Engineer: The target is the bacterial transcription inhibitor Gfh1: MAREVKLTKAGYERLMQQLERERERLQEATKILQELMESSDDYDDSGLEAAKQEKARIEARIDSLEDILSRAVILEEGSGEVIGLGSVVELEDPLSGERLSVQVVSPAEANVLDTPMKISDASPMGKALLGHRVGDVLSLDTPKGKREFRVVAIHG

The starting design is an 85-residue minibinder: SDLAKRIYRLIIIAYLGYPDADDIKFDLDEDMTLEELAEVFIDLLEQIIEKYEDGDPEIAVAAENAEEAKEEFRKEVEEYFKENQ

In silico complex, binder last:
Amino acid sequence: MAREVKLTKAGYERLMQQLERERERLQEATKILQELMESSDDYDDSGLEAAKQEKARIEARIDSLEDILSRAVILEEGSGEVIGLGSVVELEDPLSGERLSVQVVSPAEANVLDTPMKISDASPMGKALLGHRVGDVLSLDTPKGKREFRVVAIHG
Amino acid sequence: SDLAKRIYRLIIIAYLGYPDADDIKFDLDEDMTLEELAEVFIDLLEQIIEKYEDGDPEIAVAAENAEEAKEEFRKEVEEYFKENQ
């Protein structure tokens, strides 16, 4: 029962580029670790452990990227009546009338500086948005208190 | 300012739009200056990145996105202050 990982074409290409960057980071982390192991003394045990942890972290990320890409299903952005992965959603603060647009994407594609802002389907906002329709109001907790967002439009 | 409103919004969406960011703490006030808001956003991203570096390997990709967002944002803010000296 292998699960498909749904991505946009642009997201797939971004993940491929990220995988290459992580492979370069692994080479660097491996070199740093080897140098520490060859020149280590008793007082550098915490540094050696940090280097081992960094290398392991990169390896796990590479494994995740390779798994994601091997199971990727490239989909067009959603344009249905219900918010799904890839949907571009226009939201409004009911009190102020301020508008914003977000796109619901996989965790690996999340980036709030994109236009539209890309939020993870595994995030609080992404989870709250999935399955909703135009006109629905969502309430989400923030450190400043609850924030309400009304779904104004759904695009692909 | 419009940039300040954008940064305020970015802080909220980053908190809500990245996995496992909901336990991160920050101060946010609508009266904050542009510089204060920029510092809050950068600090929020740094906390997210640090959390992901020590967290589940499956979220390491999100950490890379947050690093890129942080650096892109620094460049935007730096350019804004140059143009509005």

How does it sit?

Analyst: Every structure and effect described here comes from a computed prediction of the interface, not from measurement. The binder's first helix lies against target Val112, Leu113, Met117 and Met125, ending in backbone hydrogen bonds to target Ser120, Ser123 and Met125. The following loop reaches target Pro143, while the third helix meets target Arg61, Leu65 and Ala108.

Engineer: What does I13V+L16I do in the first helix?

Analyst: It is predicted to be tolerated, without gain, so the parent sequence stays. Binder Val13 retains only target Met117. Binder Ile16 loses target Leu140, Thr142 and Phe149 but keeps its backbone hydrogen bonds, which may cushion the loss.

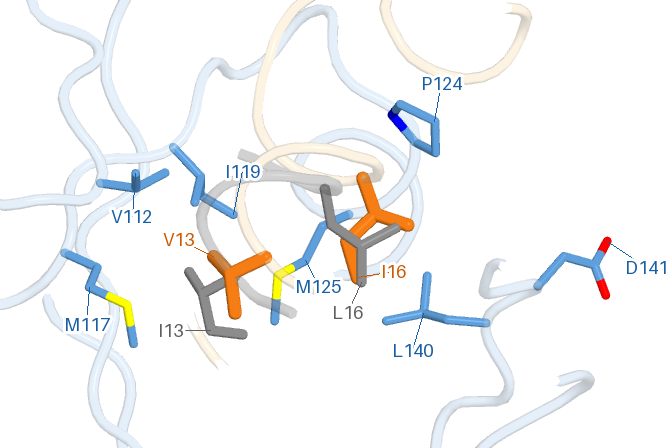
I13V+L16I near target Met117, Met125 and Leu140, with old side chains gray, new ones orange and target residues blue. These views use one predicted model apiece and draw its polar contacts as dashes; a bond that most other predictions lack is treated as absent in the text.

Engineer: And L28F+I59M?

Analyst: This candidate comes out ahead in the prediction and becomes the parent sequence. In the binder's loop, Leu28 only grazes target Lys144, whereas Phe28 rests against it and Pro143, adding a backbone hydrogen bond. In the third helix, Met59 newly reaches target Pro107. Covering these nonpolar proline rings plausibly helps, though neither replacement is isolated.

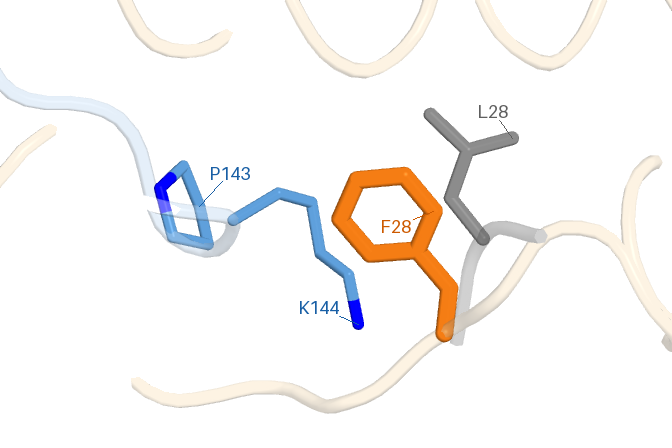
L28F beside target Pro143 and Lys144.

Engineer: What about I13L+N65Y?

Analyst: It comes out behind in the prediction. Binder Leu13 trades target Met125 for Leu100. Binder Tyr65 spreads over target Arg14 and Glu109 through Asn111, but loses asparagine's hydrogen bond to the target Ala108 backbone, a possible cost.

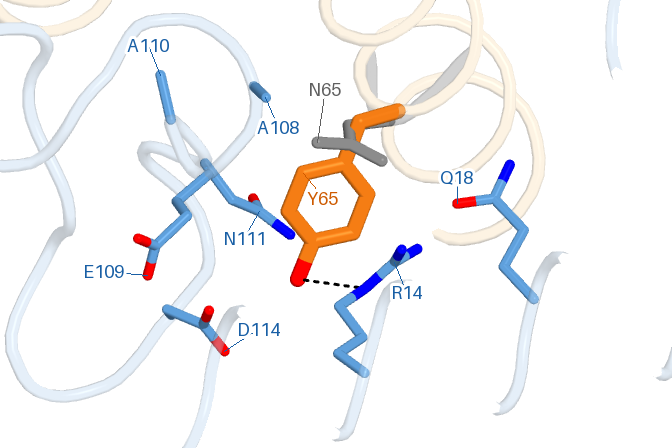
N65Y among target Arg14, Ala108 and Asn111.

Engineer: How does A14N+Y15V fare?

Analyst: It is predicted to be severely damaging. Binder Asn14 puts a polar amide against nonpolar target Val112, which loses binder Leu10 and Phe41. Binder Val15 also gives up target Thr142, so either could contribute.

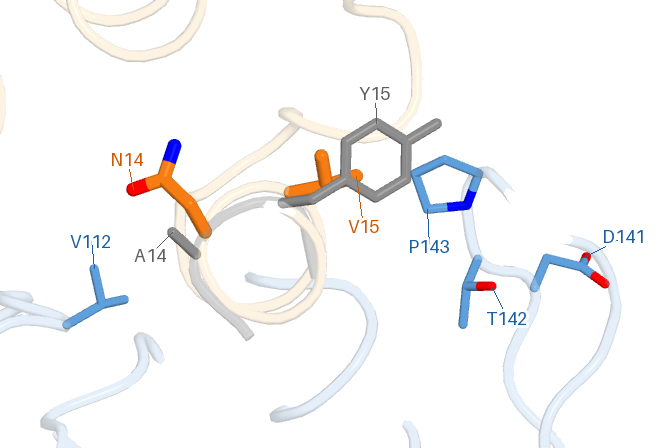
A14N+Y15V with target Val112, Thr142 and Pro143.

Engineer: And A14I+P57T?

Analyst: That falls far behind in the prediction, although third-helix Thr57 adds a hydrogen bond to target Asp67. Binder Ile14 still touches target Val112, but binder Leu10 and Phe41 lose it, and binder Tyr18 loses its hydrogen bond there. Crowding is one possible cause.

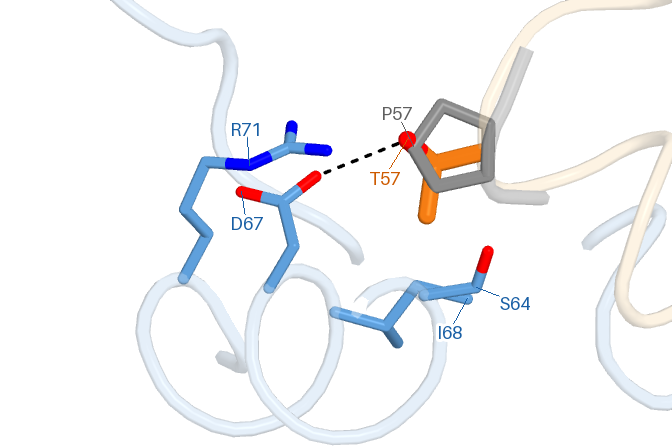
P57T near target Ser64, Asp67 and Ile68.

Engineer: What happens with R9Q+I13M?

Analyst: The prediction comes out level. Binder position 9 only skims the target with either side chain. Binder Met13 keeps target Met117 and Met125 and adds Leu100, suggesting that another nonpolar chain fits this patch.

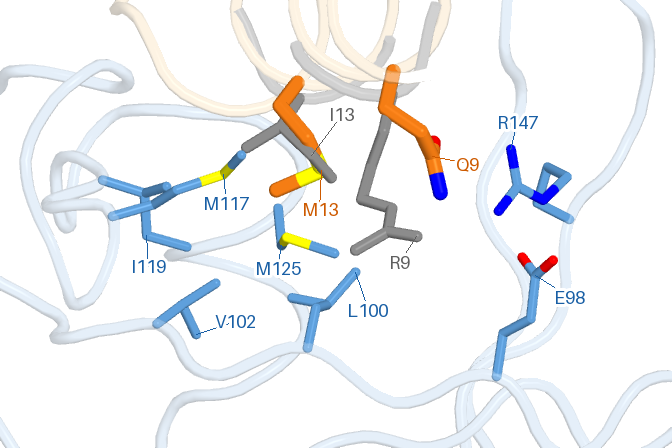
R9Q+I13M with target Leu100, Met117, Met125 and Arg147.

Engineer: What about A14E+E58D?

Analyst: It is predicted to be very damaging. Binder Glu14 brings charge against target Val112, probably a poor match, and binder Tyr18 again loses its hydrogen bond. In the third helix, the shorter Asp58 keeps target Ile68 but loses Val5 and Pro107.

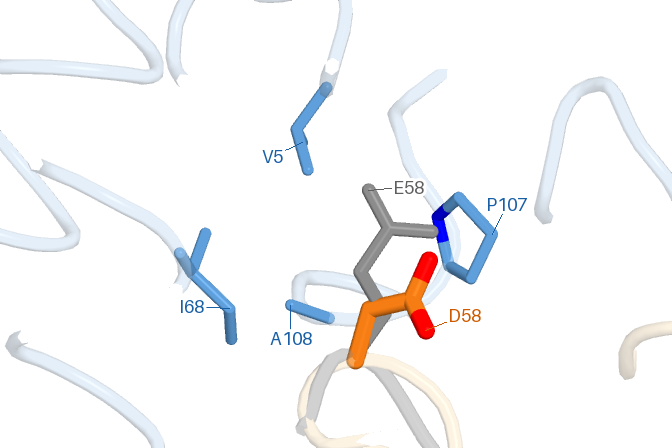
E58D near target Val5, Ile68 and Pro107.

Engineer: And V61R+E64D, in that same helix?

Analyst: This candidate comes out behind in the prediction. Binder Arg61 gains a hydrogen bond to target Gln18 but places charge by nonpolar Leu65 and Ile68. Binder Asp64 loses glutamate's salt bridge to the target's Arg61. Either might hurt.

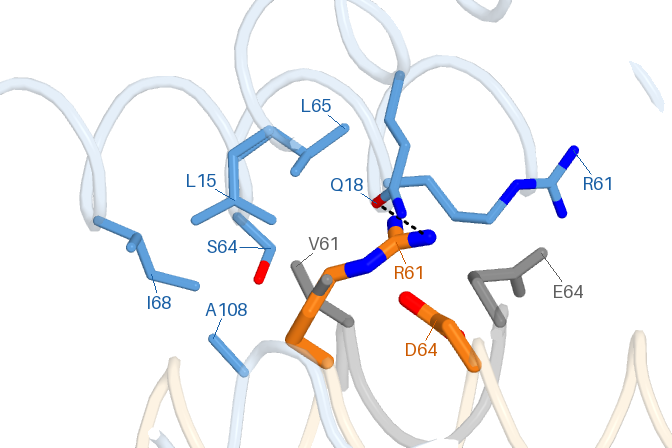
V61R+E64D facing target Gln18, Arg61, Leu65 and Ile68.

Engineer: How about A14V+Y18A?

Analyst: It is predicted to be damaging. Binder Val14 stays on target Val112, but the loop's Ala18 loses tyrosine's packing against target Ala110 and Val112, along with its hydrogen bond. Binder Leu10 also disengages, so the patch seems less well covered.

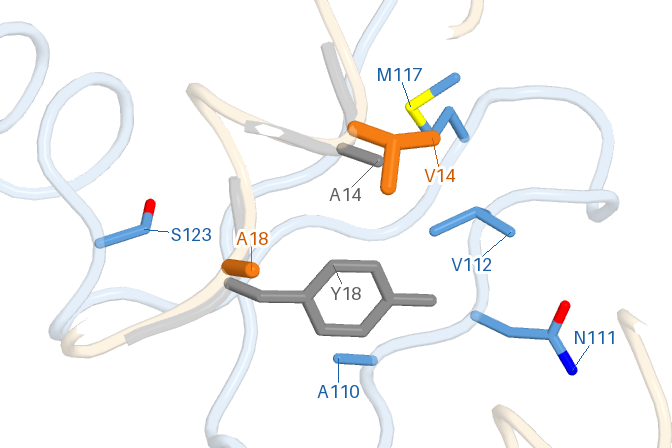
A14V+Y18A beside target Ala110 and Val112.

Engineer: What does Y18F+A62W do?

Analyst: It lands far behind in the prediction. Binder Phe18 keeps the ring contacts but lacks the hydroxyl that bonds to the target Val112 backbone. Binder Trp62 gains target Ala108 and Ala110, which alanine doesn't reach. The missing hydroxyl or the added bulk could be responsible.

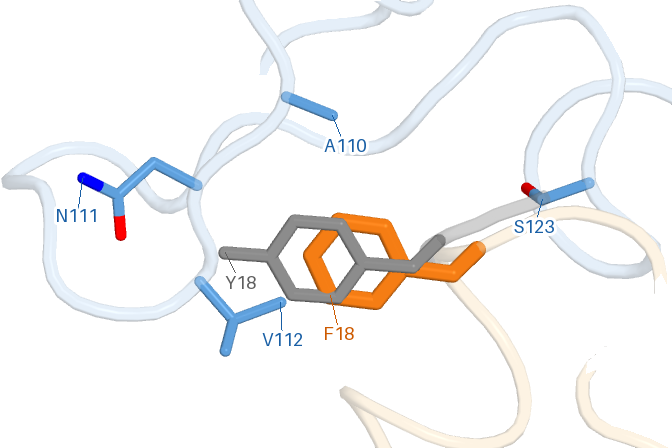
Y18F beside target Ala110 and Val112.

Engineer: And L16W+V61L?

Analyst: The pair is predicted to be strongly damaging. Binder Trp16 adds target Phe149 and a hydrogen bond to the Asp141 backbone, while binder Leu61 trades target Ser64 for Arg61. However, binder Tyr15 loses target Thr142 and binder Tyr18 loses its hydrogen bond, suggesting that larger residues unsettle their neighbors.

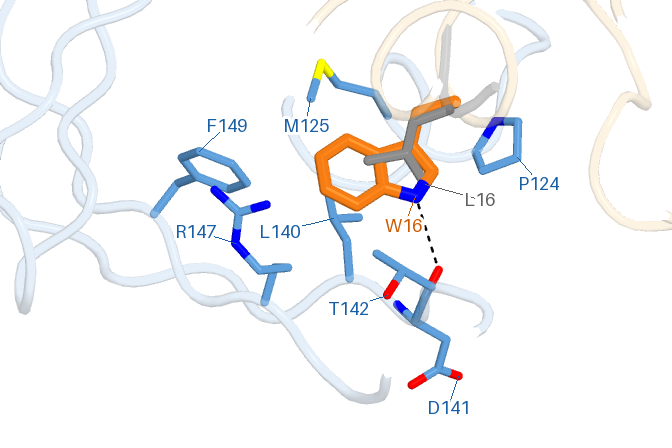
L16W among target Met125, Leu140, Asp141 and Phe149.

Engineer: What about Y15V+F26V?

Analyst: It is predicted to be tolerated. Binder Val15 loses target Thr142 and binder Val26 leaves target Pro143, so those contacts look dispensable. This points to A14N as the likelier problem in A14N+Y15V.

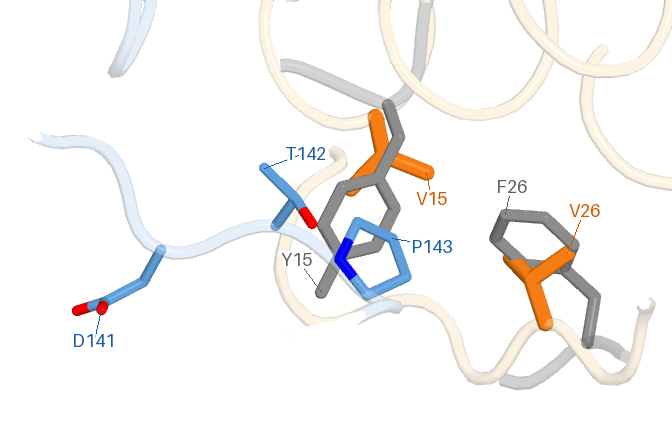
Y15V+F26V near target Thr142 and Pro143.

Engineer: How does A62L+E64M fare?

Analyst: It is predicted to be advantageous and is carried into the parent sequence. Binder Leu62 settles against target Pro107, which alanine hardly reaches. Binder Met64 gives up the salt bridge but lies along target Gln18, Glu22, Arg61 and Leu65. Long polar side chains offer nonpolar stems, so broader packing may explain the pair's gain.

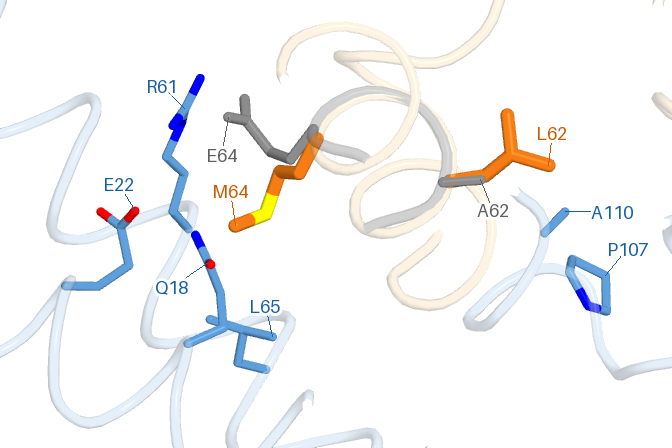
A62L+E64M with target Gln18, Glu22, Arg61, Leu65 and Pro107.

Engineer: And R9E+G17A?

Analyst: It comes out even in the prediction. Binder Glu9 exchanges a hydrogen bond to the target Arg99 backbone for a salt bridge with target Arg147. Binder Ala17 keeps glycine's backbone bond to target Ser120 and adds Ile119 and Ser123, perhaps offsetting binder Tyr18's lost hydrogen bond.

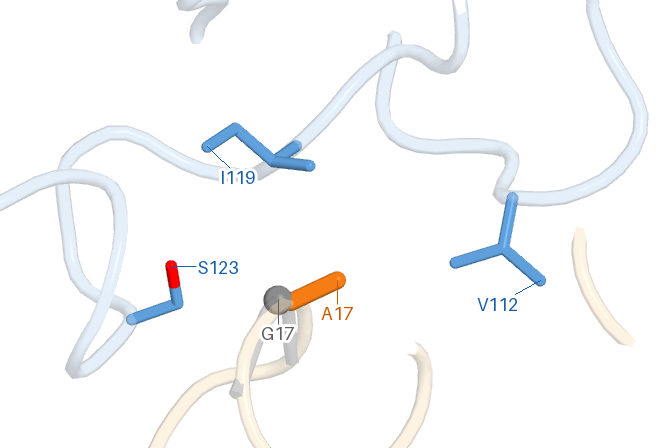
G17A near target Ile119 and Ser123.

Engineer: What about K5E+R9I?

Analyst: This candidate is predicted to be tolerated. Binder position 5 has no lasting target contact either way, and binder Ile9 drops the bond to target Arg99 without apparent cost.

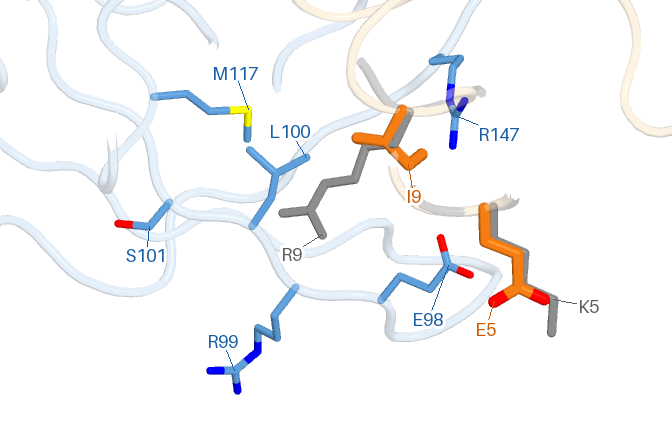
K5E+R9I with target Glu98, Arg99 and Arg147.

Engineer: And R9E+E39S?

Analyst: The prediction is essentially unchanged. Binder Glu9 leaves target Arg99 to pair with Arg147 but approaches target Glu98, so attraction and repulsion may cancel. Position 39, in the binder's second helix, stays off the interface.

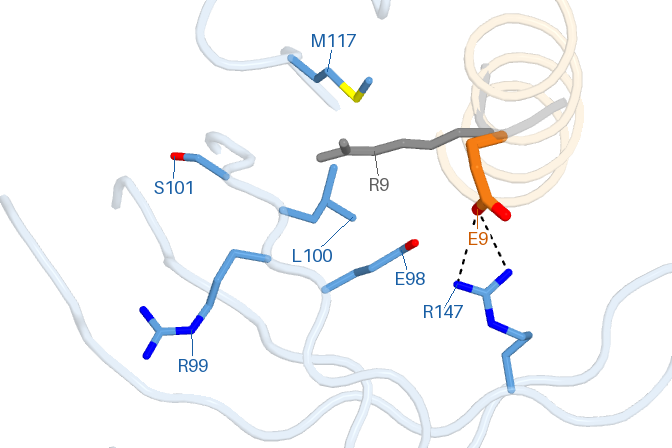
R9E near target Glu98 and Arg147.

Engineer: What does A14I+F41I do?

Analyst: It is predicted to be tolerated, leaving the parent sequence in place. Binder Ile14 still touches target Val112, while second-helix Ile41 loses phenylalanine's contacts with target Val112 and Leu113. Removing the ring may make room for Ile14, but A14I+P57T differs in both partner replacement and parent sequence, so that remains uncertain.

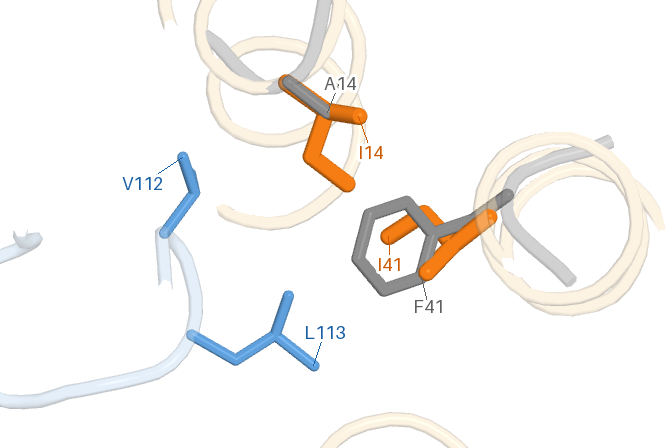
A14I+F41I beside target Val112 and Leu113.

Engineer: Which design is best overall?

Analyst: The one carrying L28F+I59M+A62L+E64M, which comes out ahead of the start with a confidently predicted interface: SDLAKRIYRLIIIAYLGYPDADDIKFDFDEDMTLEELAEVFIDLLEQIIEKYEDGDPEMAVLAMNAEEAKEEFRKEVEEYFKENQ

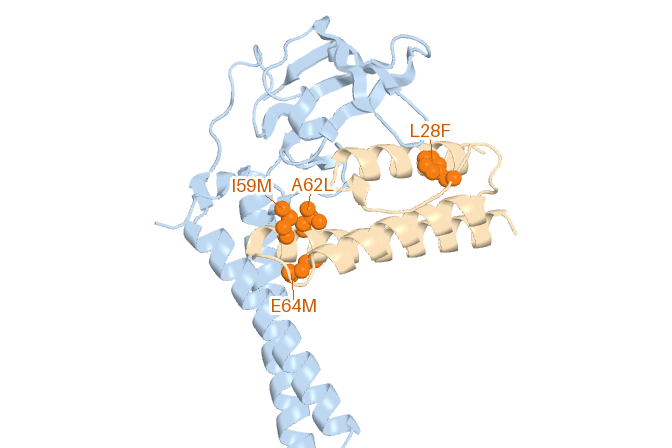
The final complex, with the target pale blue, the binder pale orange and side chains that differ from the start as orange spheres.

Engineer: So what does Gfh1 want from a binder?

Analyst: The predictions favor nonpolar coverage around hydrogen bonds to the target's backbone. Binder Leu10, Ala14 and Tyr18 cover target Val112, a medium-sized nonpolar residue at binder position 13 meets target Met117, and binder Leu16 and Gly17 anchor the helix end through their backbones. The gains come in pairs: binder Phe28 and Met59 on target Pro143 and Pro107, then binder Leu62 and Met64 on target Pro107 and the target's helices. Keeping compact Val61 and hydrogen-bonding Asn65 in the binder also looks favorable, while its positions 5, 9, 15, 26 and 39 accept change.

With the caution that all replacements come paired, the predictions argue against polar or charged side chains at binder position 14, where extra bulk is tolerated only alongside F41I. They also disfavor large aromatics at binder positions 16, 62 and 65, even when these add contacts.